# Mutations at the interface of an antibody Fv and a YdhG-like protein

## The starting design

The starting design was an antibody Fv modelled against a YdhG-like domain-containing protein from Bacteroidota.

Target: MASEIAELDNYYLKHPEPIQGCLLALKSIILAADKEISHERIYQIPFFCYKGKKLCFLWVNRKKLLLGFVEDKSLFPKIPGVRSKDQFSTMIIDPNADLPLEIILKNLQDGIAKYDRL

Starting Fv: VH: EVKLEESGGGLVQPGGSMKLSCAASGFDDLNFRMDWVRQSPEKGLEWVAEIKTESKGYATNYAESVKGRFTISRDDSRSVVYLQMNNLKPEDTGIYYCTGLNFIYWGQGTTLTVSS VL: DIVLTQSPASLAVSLGQRATISCRASESLSSGGYSQLNWFQQKAGQPPKFLIYAASVLRSGVPARFSGSGSGTDFSLIIHPVEEDDTAVYFCQQEDKFPYTFGGGTKLEIK

A model of the two together, with the target as the first chain:
Amino acid sequence: MASEIAELDNYYLKHPEPIQGCLLALKSIILAADKEISHERIYQIPFFCYKGKKLCFLWVNRKKLLLGFVEDKSLFPKIPGVRSKDQFSTMIIDPNADLPLEIILKNLQDGIAKYDRL
Amino acid sequence: EVKLEESGGGLVQPGGSMKLSCAASGFDDLNFRMDWVRQSPEKGLEWVAEIKTESKGYATNYAESVKGRFTISRDDSRSVVYLQMNNLKPEDTGIYYCTGLNFIYWGQGTTLTVSS
Amino acid sequence: DIVLTQSPASLAVSLGQRATISCRASESLSSGGYSQLNWFQQKAGQPPKFLIYAASVLRSGVPARFSGSGSGTDFSLIIHPVEEDDTAVYFCQQEDKFPYTFGGGTKLEIK
Repeated sequence: MASEIAELDNYYLKHPEPIQGCLLALKSIILAADKEISHERIYQIPFFCYKGKKLCFLWVNRKKLLLGFVEDKSLFPKIPGVRSKDQFSTMIIDPNADLPLEIILKNLQDGIAKYDRL
Repeated sequence: EVKLEESGGGLVQPGGSMKLSCAASGFDDLNFRMDWVRQSPEKGLEWVAEIKTESKGYATNYAESVKGRFTISRDDSRSVVYLQMNNLKPEDTGIYYCTGLNFIYWGQGTTLTVSS
Repeated sequence: DIVLTQSPASLAVSLGQRATISCRASESLSSGGYSQLNWFQQKAGQPPKFLIYAASVLRSGVPARFSGSGSGTDFSLIIHPVEEDDTAVYFCQQEDKFPYTFGGGTKLEIK
């Protein structure tokens, strides 16, 4: 029986290149962004949690590589004019292109800051 | 189009004081750690100080060589980071860079010369 | 403090060839299975320019001829093929353990 760590590693390794290499690069970016980020298997996909709270996830869905930043509208002030049903801030990652490093890091820092303010 | 721009360097005598400023533009916010790094021919690149975000209480850390003499601060409403430098020594001479977002963003630097 | 030792101190490489720059850390940088080691390029009269995050992830806009590898204590920056515009000093830098430290630099010249 594989451990949760082994199942999590297997999620990355089961994908063909160039998706596999891209997933591993994204894992490195996210884990290096803050030492309080943990790597967890939630809903059978890689999640990254900050001090126990879900921060972001990696998901290959229908051959698309998604980096999702978890939004919980109850954690943030409601902004007039924004639809109440917007649930996720997701990025479709092109595994054949340069990763948008600055955008990814900034989104991580924004999520961390929001959790720190709670 | 993002930009960091340092100012306030110059010539100062040993024991003097100087305040550097770093103006940040093109950012939606400065919700990331800011650092000062200096460069000299003798010591190369040397990290000087950091200041964390508002959400981390604006916590600061300093290199041992400047602790007690230098103070980093930030004013997020004006998008400016400061470095107050007191009791300056010749070994503080160098180019001072403002950096942000895990050392990804760098200004052009401002030169401090501490000499008699 | 973590000492980053770069080698060689300088090298000259023919246009179109491979340049390899090494950075060795005095302590392991991969305590969590990933490396917090960055690479920078500095051209004369300019600030350092960020190239590589976390040993191997290129900053957006950095040409694909740059690559980084390594883990633990041993890291490499590879430039292949080398172009004239690559004349610069290259630095490694770690964010794994406080205080943050930089390597001494490696000067690359195109001969």

Numbering is sequential along each chain. The heavy chain lay along the target helix running from L101 to R117, while the light chain covered the helical stretch from A25 to A33 and nearby loops. All structures and outcomes below were computed, and none was measured experimentally. Each variant was built from, and compared with, the best design so far, called the reference.

## Heavy-chain N102L

Heavy-chain N102, in CDR-H3, only grazed target Q109. With leucine there, predicted affinity increased, and the variant became the reference. The new side chain rested against target L105, so the gain probably came from replacing an underused amide with a hydrophobic contact.

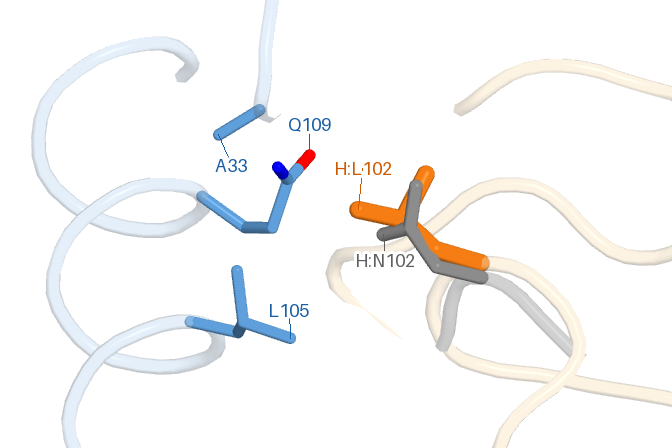
Heavy-chain N102L near target A33, L105 and Q109, with the old side chain gray, the new one orange and target residues blue. In every panel, a dashed line is a polar contact in that particular model; the text counts only contacts that most of the models share.

## Heavy-chain D29N + K56S + L101I, light-chain S60R

Heavy-chain D29 formed a salt bridge with target K106, K56 paired with target D34 and D116, and L101 contacted target E102 and L105. Light-chain S60 was peripheral. The variant came out far behind in the prediction, without a reliable binding pose. Losing the salt bridges may have contributed, but no mutation could be singled out.

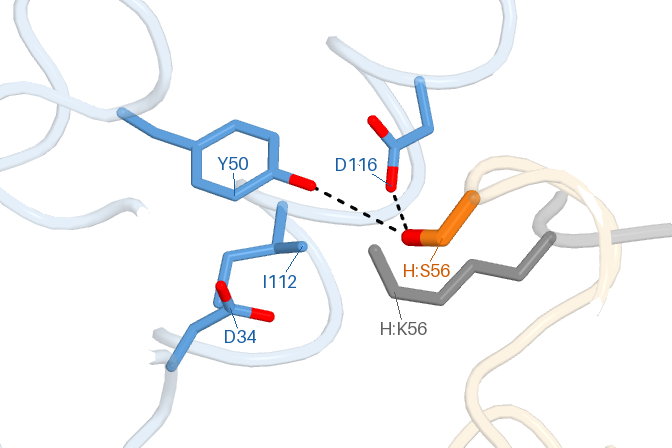
Heavy-chain K56S with target D34, Y50, I112 and D116.

## Light-chain Y34V + F98L

Light-chain Y34 lay against target L31 and A32 and hydrogen-bonded to the L31 backbone, whereas F98 made no lasting contact. Predicted affinity increased, and both mutations were carried forward. Valine gave up the hydrogen bond but kept the packing and added target S28. A compact nonpolar group may suit this helix surface, although F98L could have helped indirectly.

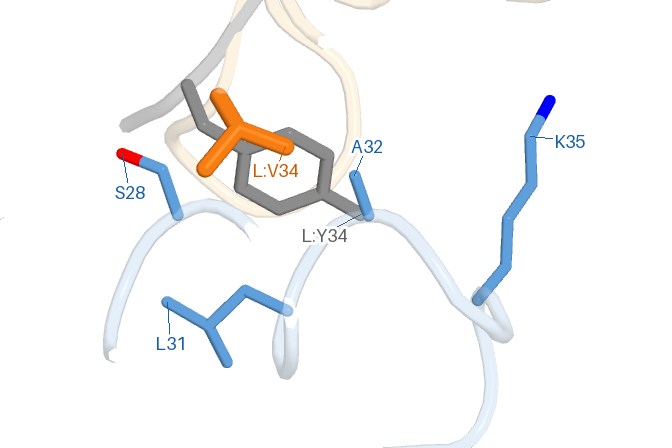
Light-chain Y34V with target S28, L31 and A32.

## Light-chain V34S + A54M

Light-chain V34 covered target S28, L31 and A32, while A54 only brushed A32. This pair fell behind the reference in the prediction. Methionine reached target S28, I29 and A32, but serine made little contact, and light-chain Q36 and Y53 both lost A32. The added bulk apparently did not make up for the disturbed packing.

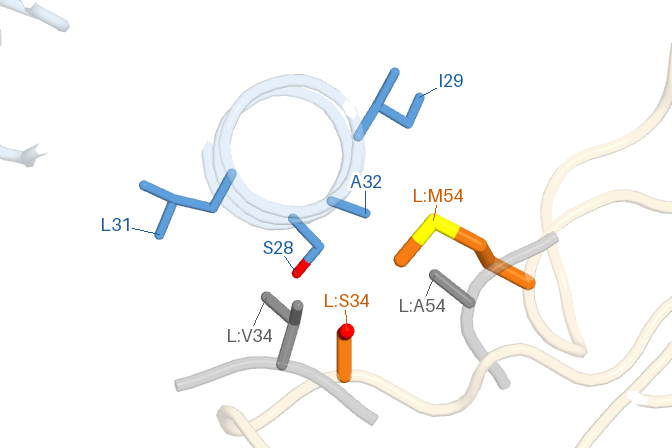
Light-chain V34S + A54M with target S28, I29, L31 and A32.

## Heavy-chain I104Y, light-chain K97D

Heavy-chain I104 sat against target L101 and E102, and light-chain K97 scarcely reached target K35. Predicted affinity decreased. Aspartate formed no salt bridge with K35. Tyrosine kept the isoleucine's partners, but heavy-chain L101 lost target E102 and heavy-chain L102 lost target L105, suggesting that the ring unsettled CDR-H3.

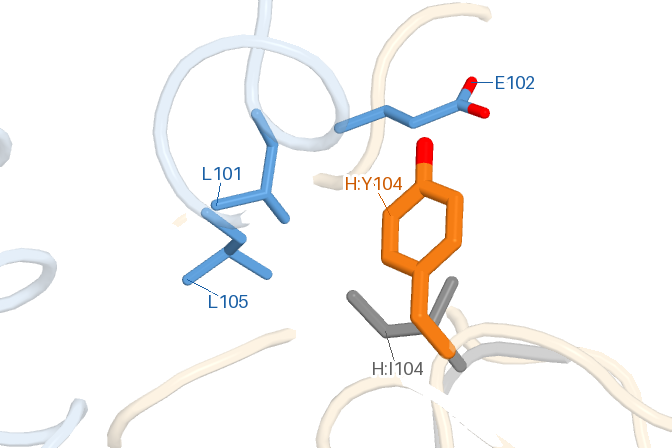
Heavy-chain I104Y with target L101, E102 and L105.

## Heavy-chain L101S + L102I

Both heavy-chain leucines contacted target L105, and L101 also met target E102. Replacing them caused a large decrease in predicted affinity. Serine hydrogen-bonded to target Q109, while isoleucine merely skimmed target A32 and A33. Neither covered L105, and a polar contact was probably a poor substitute for burying it.

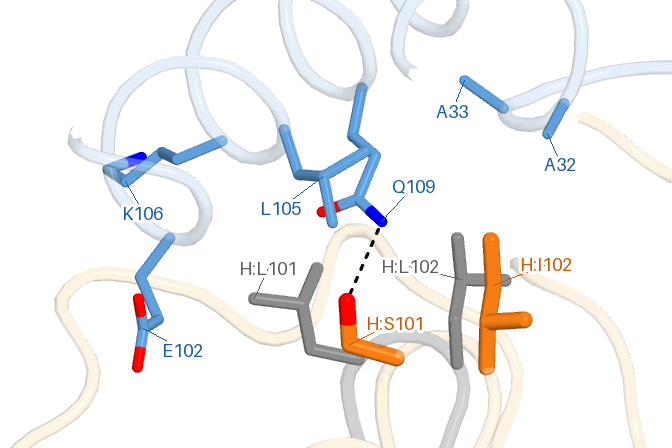
Heavy-chain L101S + L102I with target A32, A33, L105 and Q109.

## Heavy-chain D28R, light-chain V57F

Heavy-chain D28 had no persistent partner, and light-chain V57 lay over target A25 and I29. The prediction put this variant far behind. Phenylalanine added target S28 and arginine found no partner, while the heavy chain lost links to target D34, L101 and D110. The ring may have shifted the Fv, or the arginine may have been unfavorable near target K106.

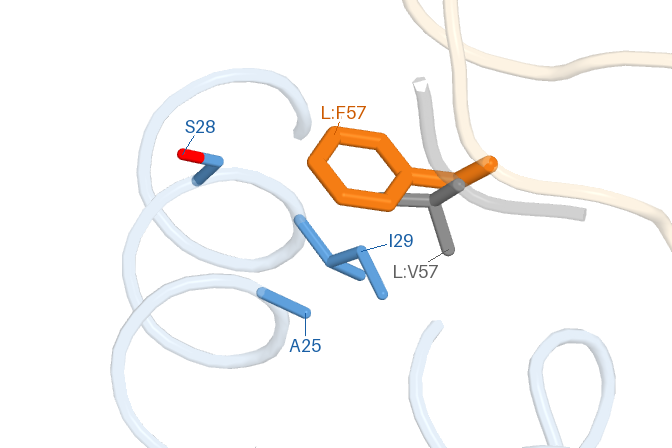
Light-chain V57F with target A25, S28 and I29.

## Heavy-chain L101Q + Y105F, light-chain S31D + Y53G

Light-chain Y53, a framework residue, contacted target I29, A32, L101 and L105 and hydrogen-bonded to the backbone of I29 and A33. Light-chain S31 grazed target K35. Heavy-chain L101 and Y105 both met target E102, with L101 also on target L105. Predicted affinity fell sharply, and no dependable pose emerged. Removing the tyrosine that spanned both helices was a plausible cause, though it was not isolated.

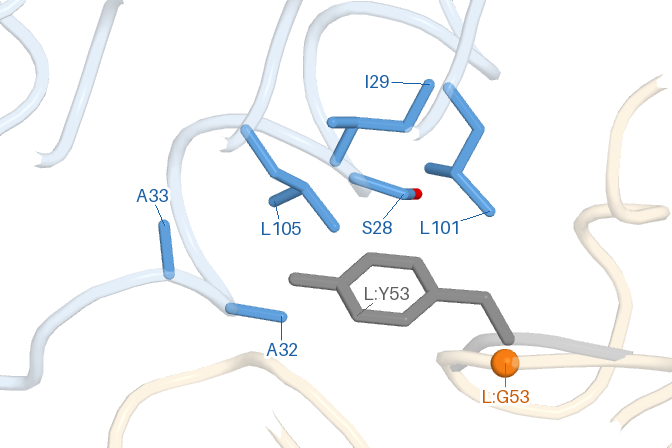
Light-chain Y53G, overlaid on the earlier design's pose, with target I29, A32, A33, L101 and L105.

## Heavy-chain D29S + S55K + L102I, light-chain S60D

Heavy-chain D29 paired with target K106, S55 touched target A113 and R117, and L102 covered target L105. Light-chain S60 lay loosely by target D98 and L99. The combination came out far behind in the prediction. The new aspartate hydrogen-bonded to the target L101 backbone, but serine lost K106 and isoleucine hardly reached L105. Lysine lay against target D116 and R117, where its positive charge may have cost heavy-chain E54 its salt bridge to R117.

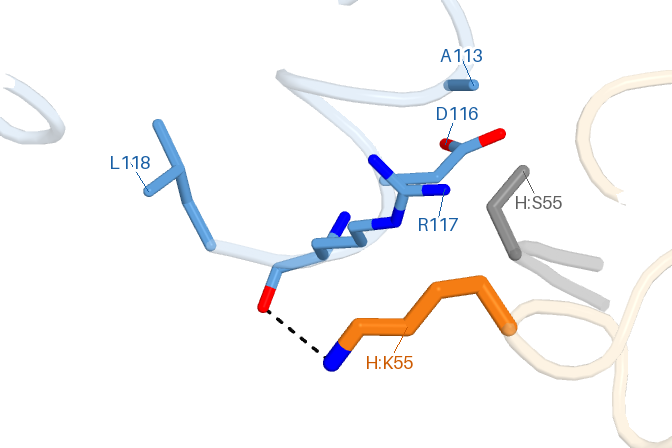
Heavy-chain S55K with target A113, D116 and R117.

## Heavy-chain N31G + F32L, light-chain V34Y + V57N

Heavy-chain N31 hydrogen-bonded to target D110, and F32 leaned on target K106. Light-chain V34 covered target S28, L31 and A32, and V57 covered A25 and I29. Predicted affinity decreased steeply. Leucine kept K106, but glycine lost the hydrogen bond. Tyrosine retained only L31, and asparagine traded A25 for a hydrogen bond to S28. Thinner nonpolar coverage of this helix may explain part of the loss.

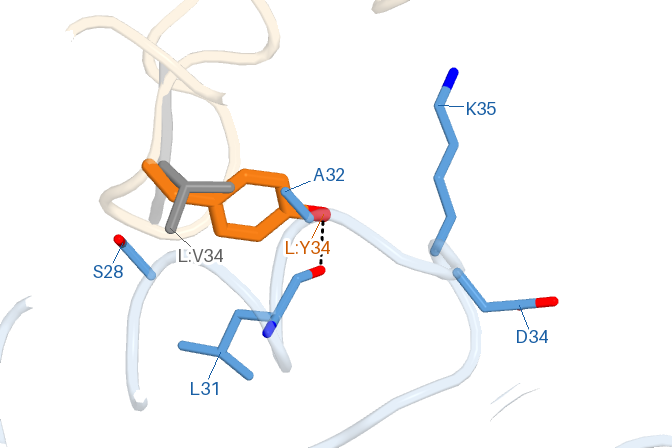
Light-chain V34Y with target S28, L31 and A32.

## Heavy-chain D29N + T53P + I104V, light-chain L29V

Heavy-chain D29 paired with target K106 but also sat near the like-charged D110, and I104 contacted target L101 and E102. Heavy-chain T53 and light-chain L29 had no regular partners. This variant came out ahead in the prediction and became the reference.

Asparagine hydrogen-bonded to both K106 and D110, as a neutral amide can, while heavy-chain D28 took over the salt bridge, itself close to D110. Valine at heavy-chain 104 kept only E102, and heavy-chain K56 lost target D34. The rearrangement around K106 may have helped, but D29N had also appeared in a much poorer variant and could not be credited alone.

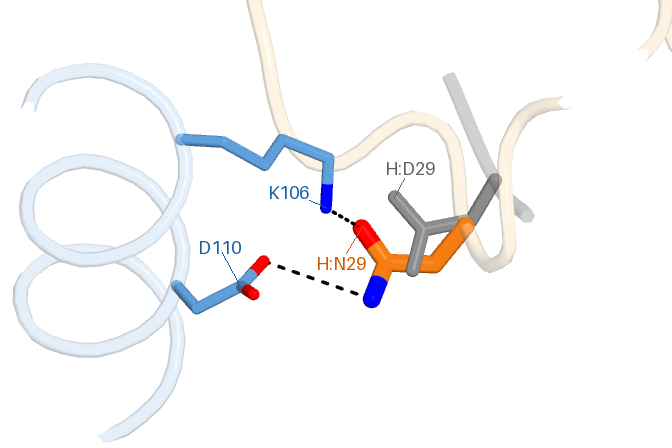
Heavy-chain D29N with target K106 and D110.

## Heavy-chain N31G + L102K

Heavy-chain N31 now hydrogen-bonded to target D110 and R117 and touched A113, while L102 had only glancing contact with target A33, L105 and Q109. Predicted affinity was essentially unchanged, and the reference stayed. Lysine lay against A33 and hydrogen-bonded to the target A32 backbone, perhaps offsetting the CDR-H1 contacts lost with K106, D110 and R117.

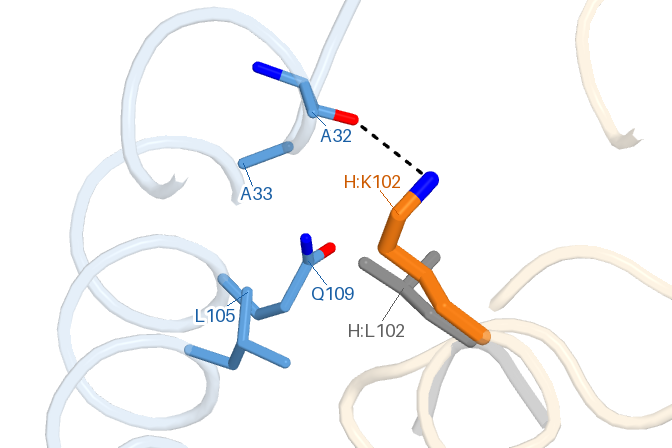
Heavy-chain L102K with target A32, A33, L105 and Q109.

## Heavy-chain N31D + S55R, light-chain V34F + D96S

Heavy-chain N31 bonded to target D110 and R117, and S55 touched target A113 and R117. Light-chain V34 contacted target L31 and A32, and D96 formed a salt bridge with target K35. The variant finished far behind in the prediction. Aspartate paired with R117, arginine paired with target D116, and phenylalanine kept the valine's partners. However, the K35 salt bridge disappeared, as did CDR-H1 bonds to K106 and D110. These losses seemingly outweighed the new charge pairs.

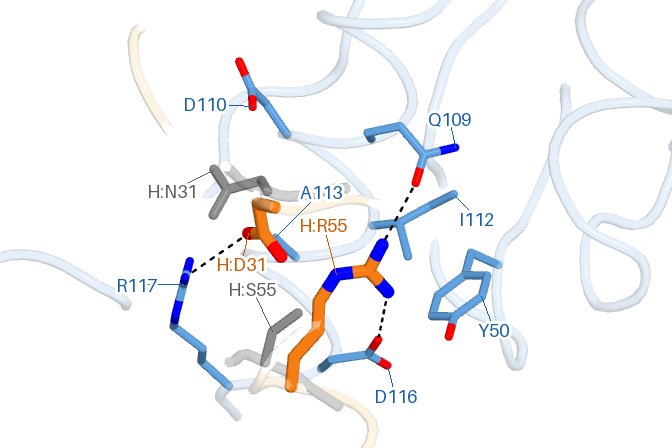
Heavy-chain S55R + N31D with target Q109, D110, D116 and R117.

## Heavy-chain S55F + Y105R, light-chain V34T + R59S

Heavy-chain S55 adjoined target A113 and R117, and Y105 rested on target E102. Light-chain V34 covered target L31 and A32, while R59 contacted target L101 and paired with E102. Predicted affinity decreased. The new arginine supplied a salt bridge to E102, phenylalanine met target I112, A113 and D116, and threonine kept the valine's contacts. Serine hardly reached L101, so moving the charge between chains may have sacrificed useful packing.

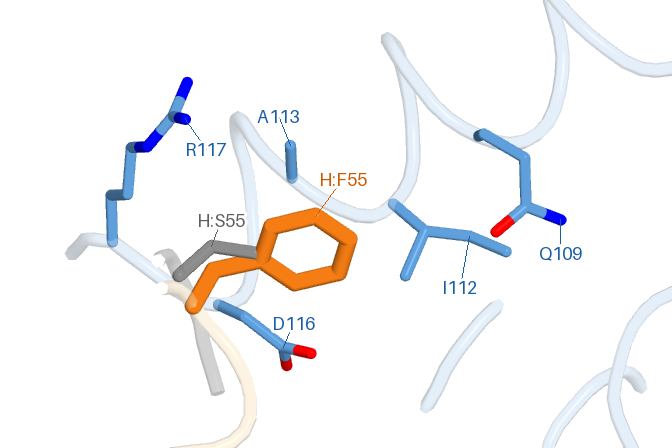
Heavy-chain S55F with target I112, A113, D116 and R117.

## Heavy-chain F32W + S55L + L102Y, light-chain Y53F

Heavy-chain F32 contacted target K106 and Q109, S55 touched target A113 and R117, and L102 sat loosely near target L105. Light-chain Y53 spanned both helices. The variant came out behind in the prediction. Tryptophan and leucine kept the old partners, and the new tyrosine contacted L105 and hydrogen-bonded to target A33 and Q109. Phenylalanine preserved the packing but, lacking a hydroxyl, lost the backbone bonds to target I29 and A33. This probably contributed, along with the loss of heavy-chain D28 and N29 bonds to K106.

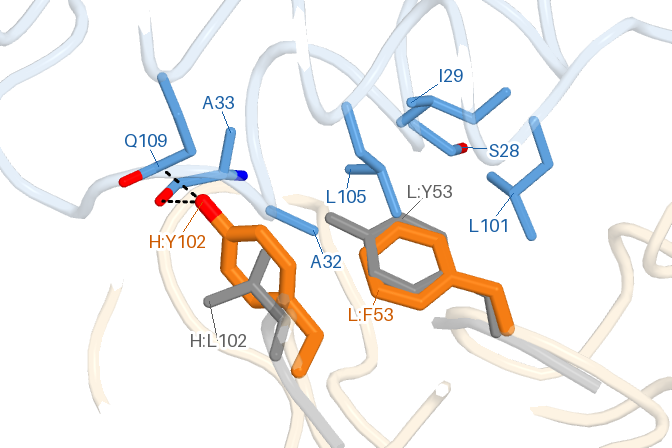
Light-chain Y53F + heavy-chain L102Y with target I29, A32, A33, L105 and Q109.

## The resulting design

The best design carried heavy-chain D29N + T53P + N102L + I104V and light-chain L29V + Y34V + F98L. It came out far ahead of the start in the prediction, with a confidently modelled interface.

Final Fv: VH: EVKLEESGGGLVQPGGSMKLSCAASGFDNLNFRMDWVRQSPEKGLEWVAEIKPESKGYATNYAESVKGRFTISRDDSRSVVYLQMNNLKPEDTGIYYCTGLLFVYWGQGTTLTVSS VL: DIVLTQSPASLAVSLGQRATISCRASESVSSGGVSQLNWFQQKAGQPPKFLIYAASVLRSGVPARFSGSGSGTDFSLIIHPVEEDDTAVYFCQQEDKLPYTFGGGTKLEIK

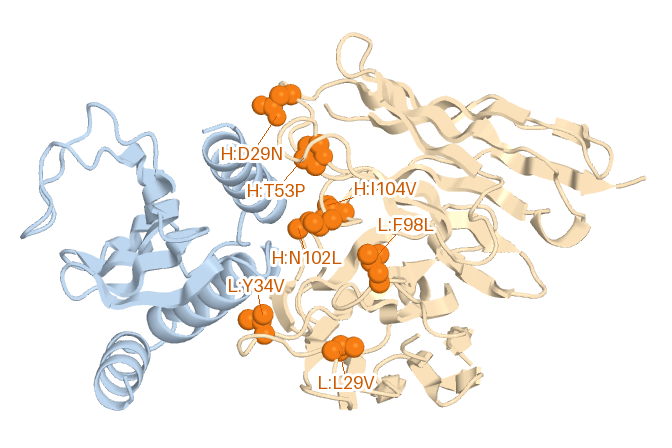
The final complex, with the target pale blue, the binder pale orange and side chains that differ from the start as orange spheres.

## What the target wants from a binder

The predictions favored close nonpolar coverage of target I29, A32, L101 and L105. Light-chain Y53 spanned these residues and bonded to the backbone, supported by valines at light-chain 34 and 57 and leucine at heavy-chain 101. Leucine improved on asparagine at heavy-chain 102, although its contact later loosened and lysine was tolerated alongside N31G.

Around this core, the favored design set asparagines at heavy-chain 29 and 31 against the mixed charges of target K106, D110 and R117. Heavy-chain D28, E54 and K56 paired with target K106, R117 and D116, respectively, and light-chain R59 and D96 with target E102 and K35.

The predictions disfavored variants that replaced light-chain Y53, V34 or V57, replaced heavy-chain L101, or enlarged heavy-chain S55. Those mutations always came with others, so their individual costs remained uncertain. Extra bulk and new salt bridges generally brought no predicted gain when established contacts were lost.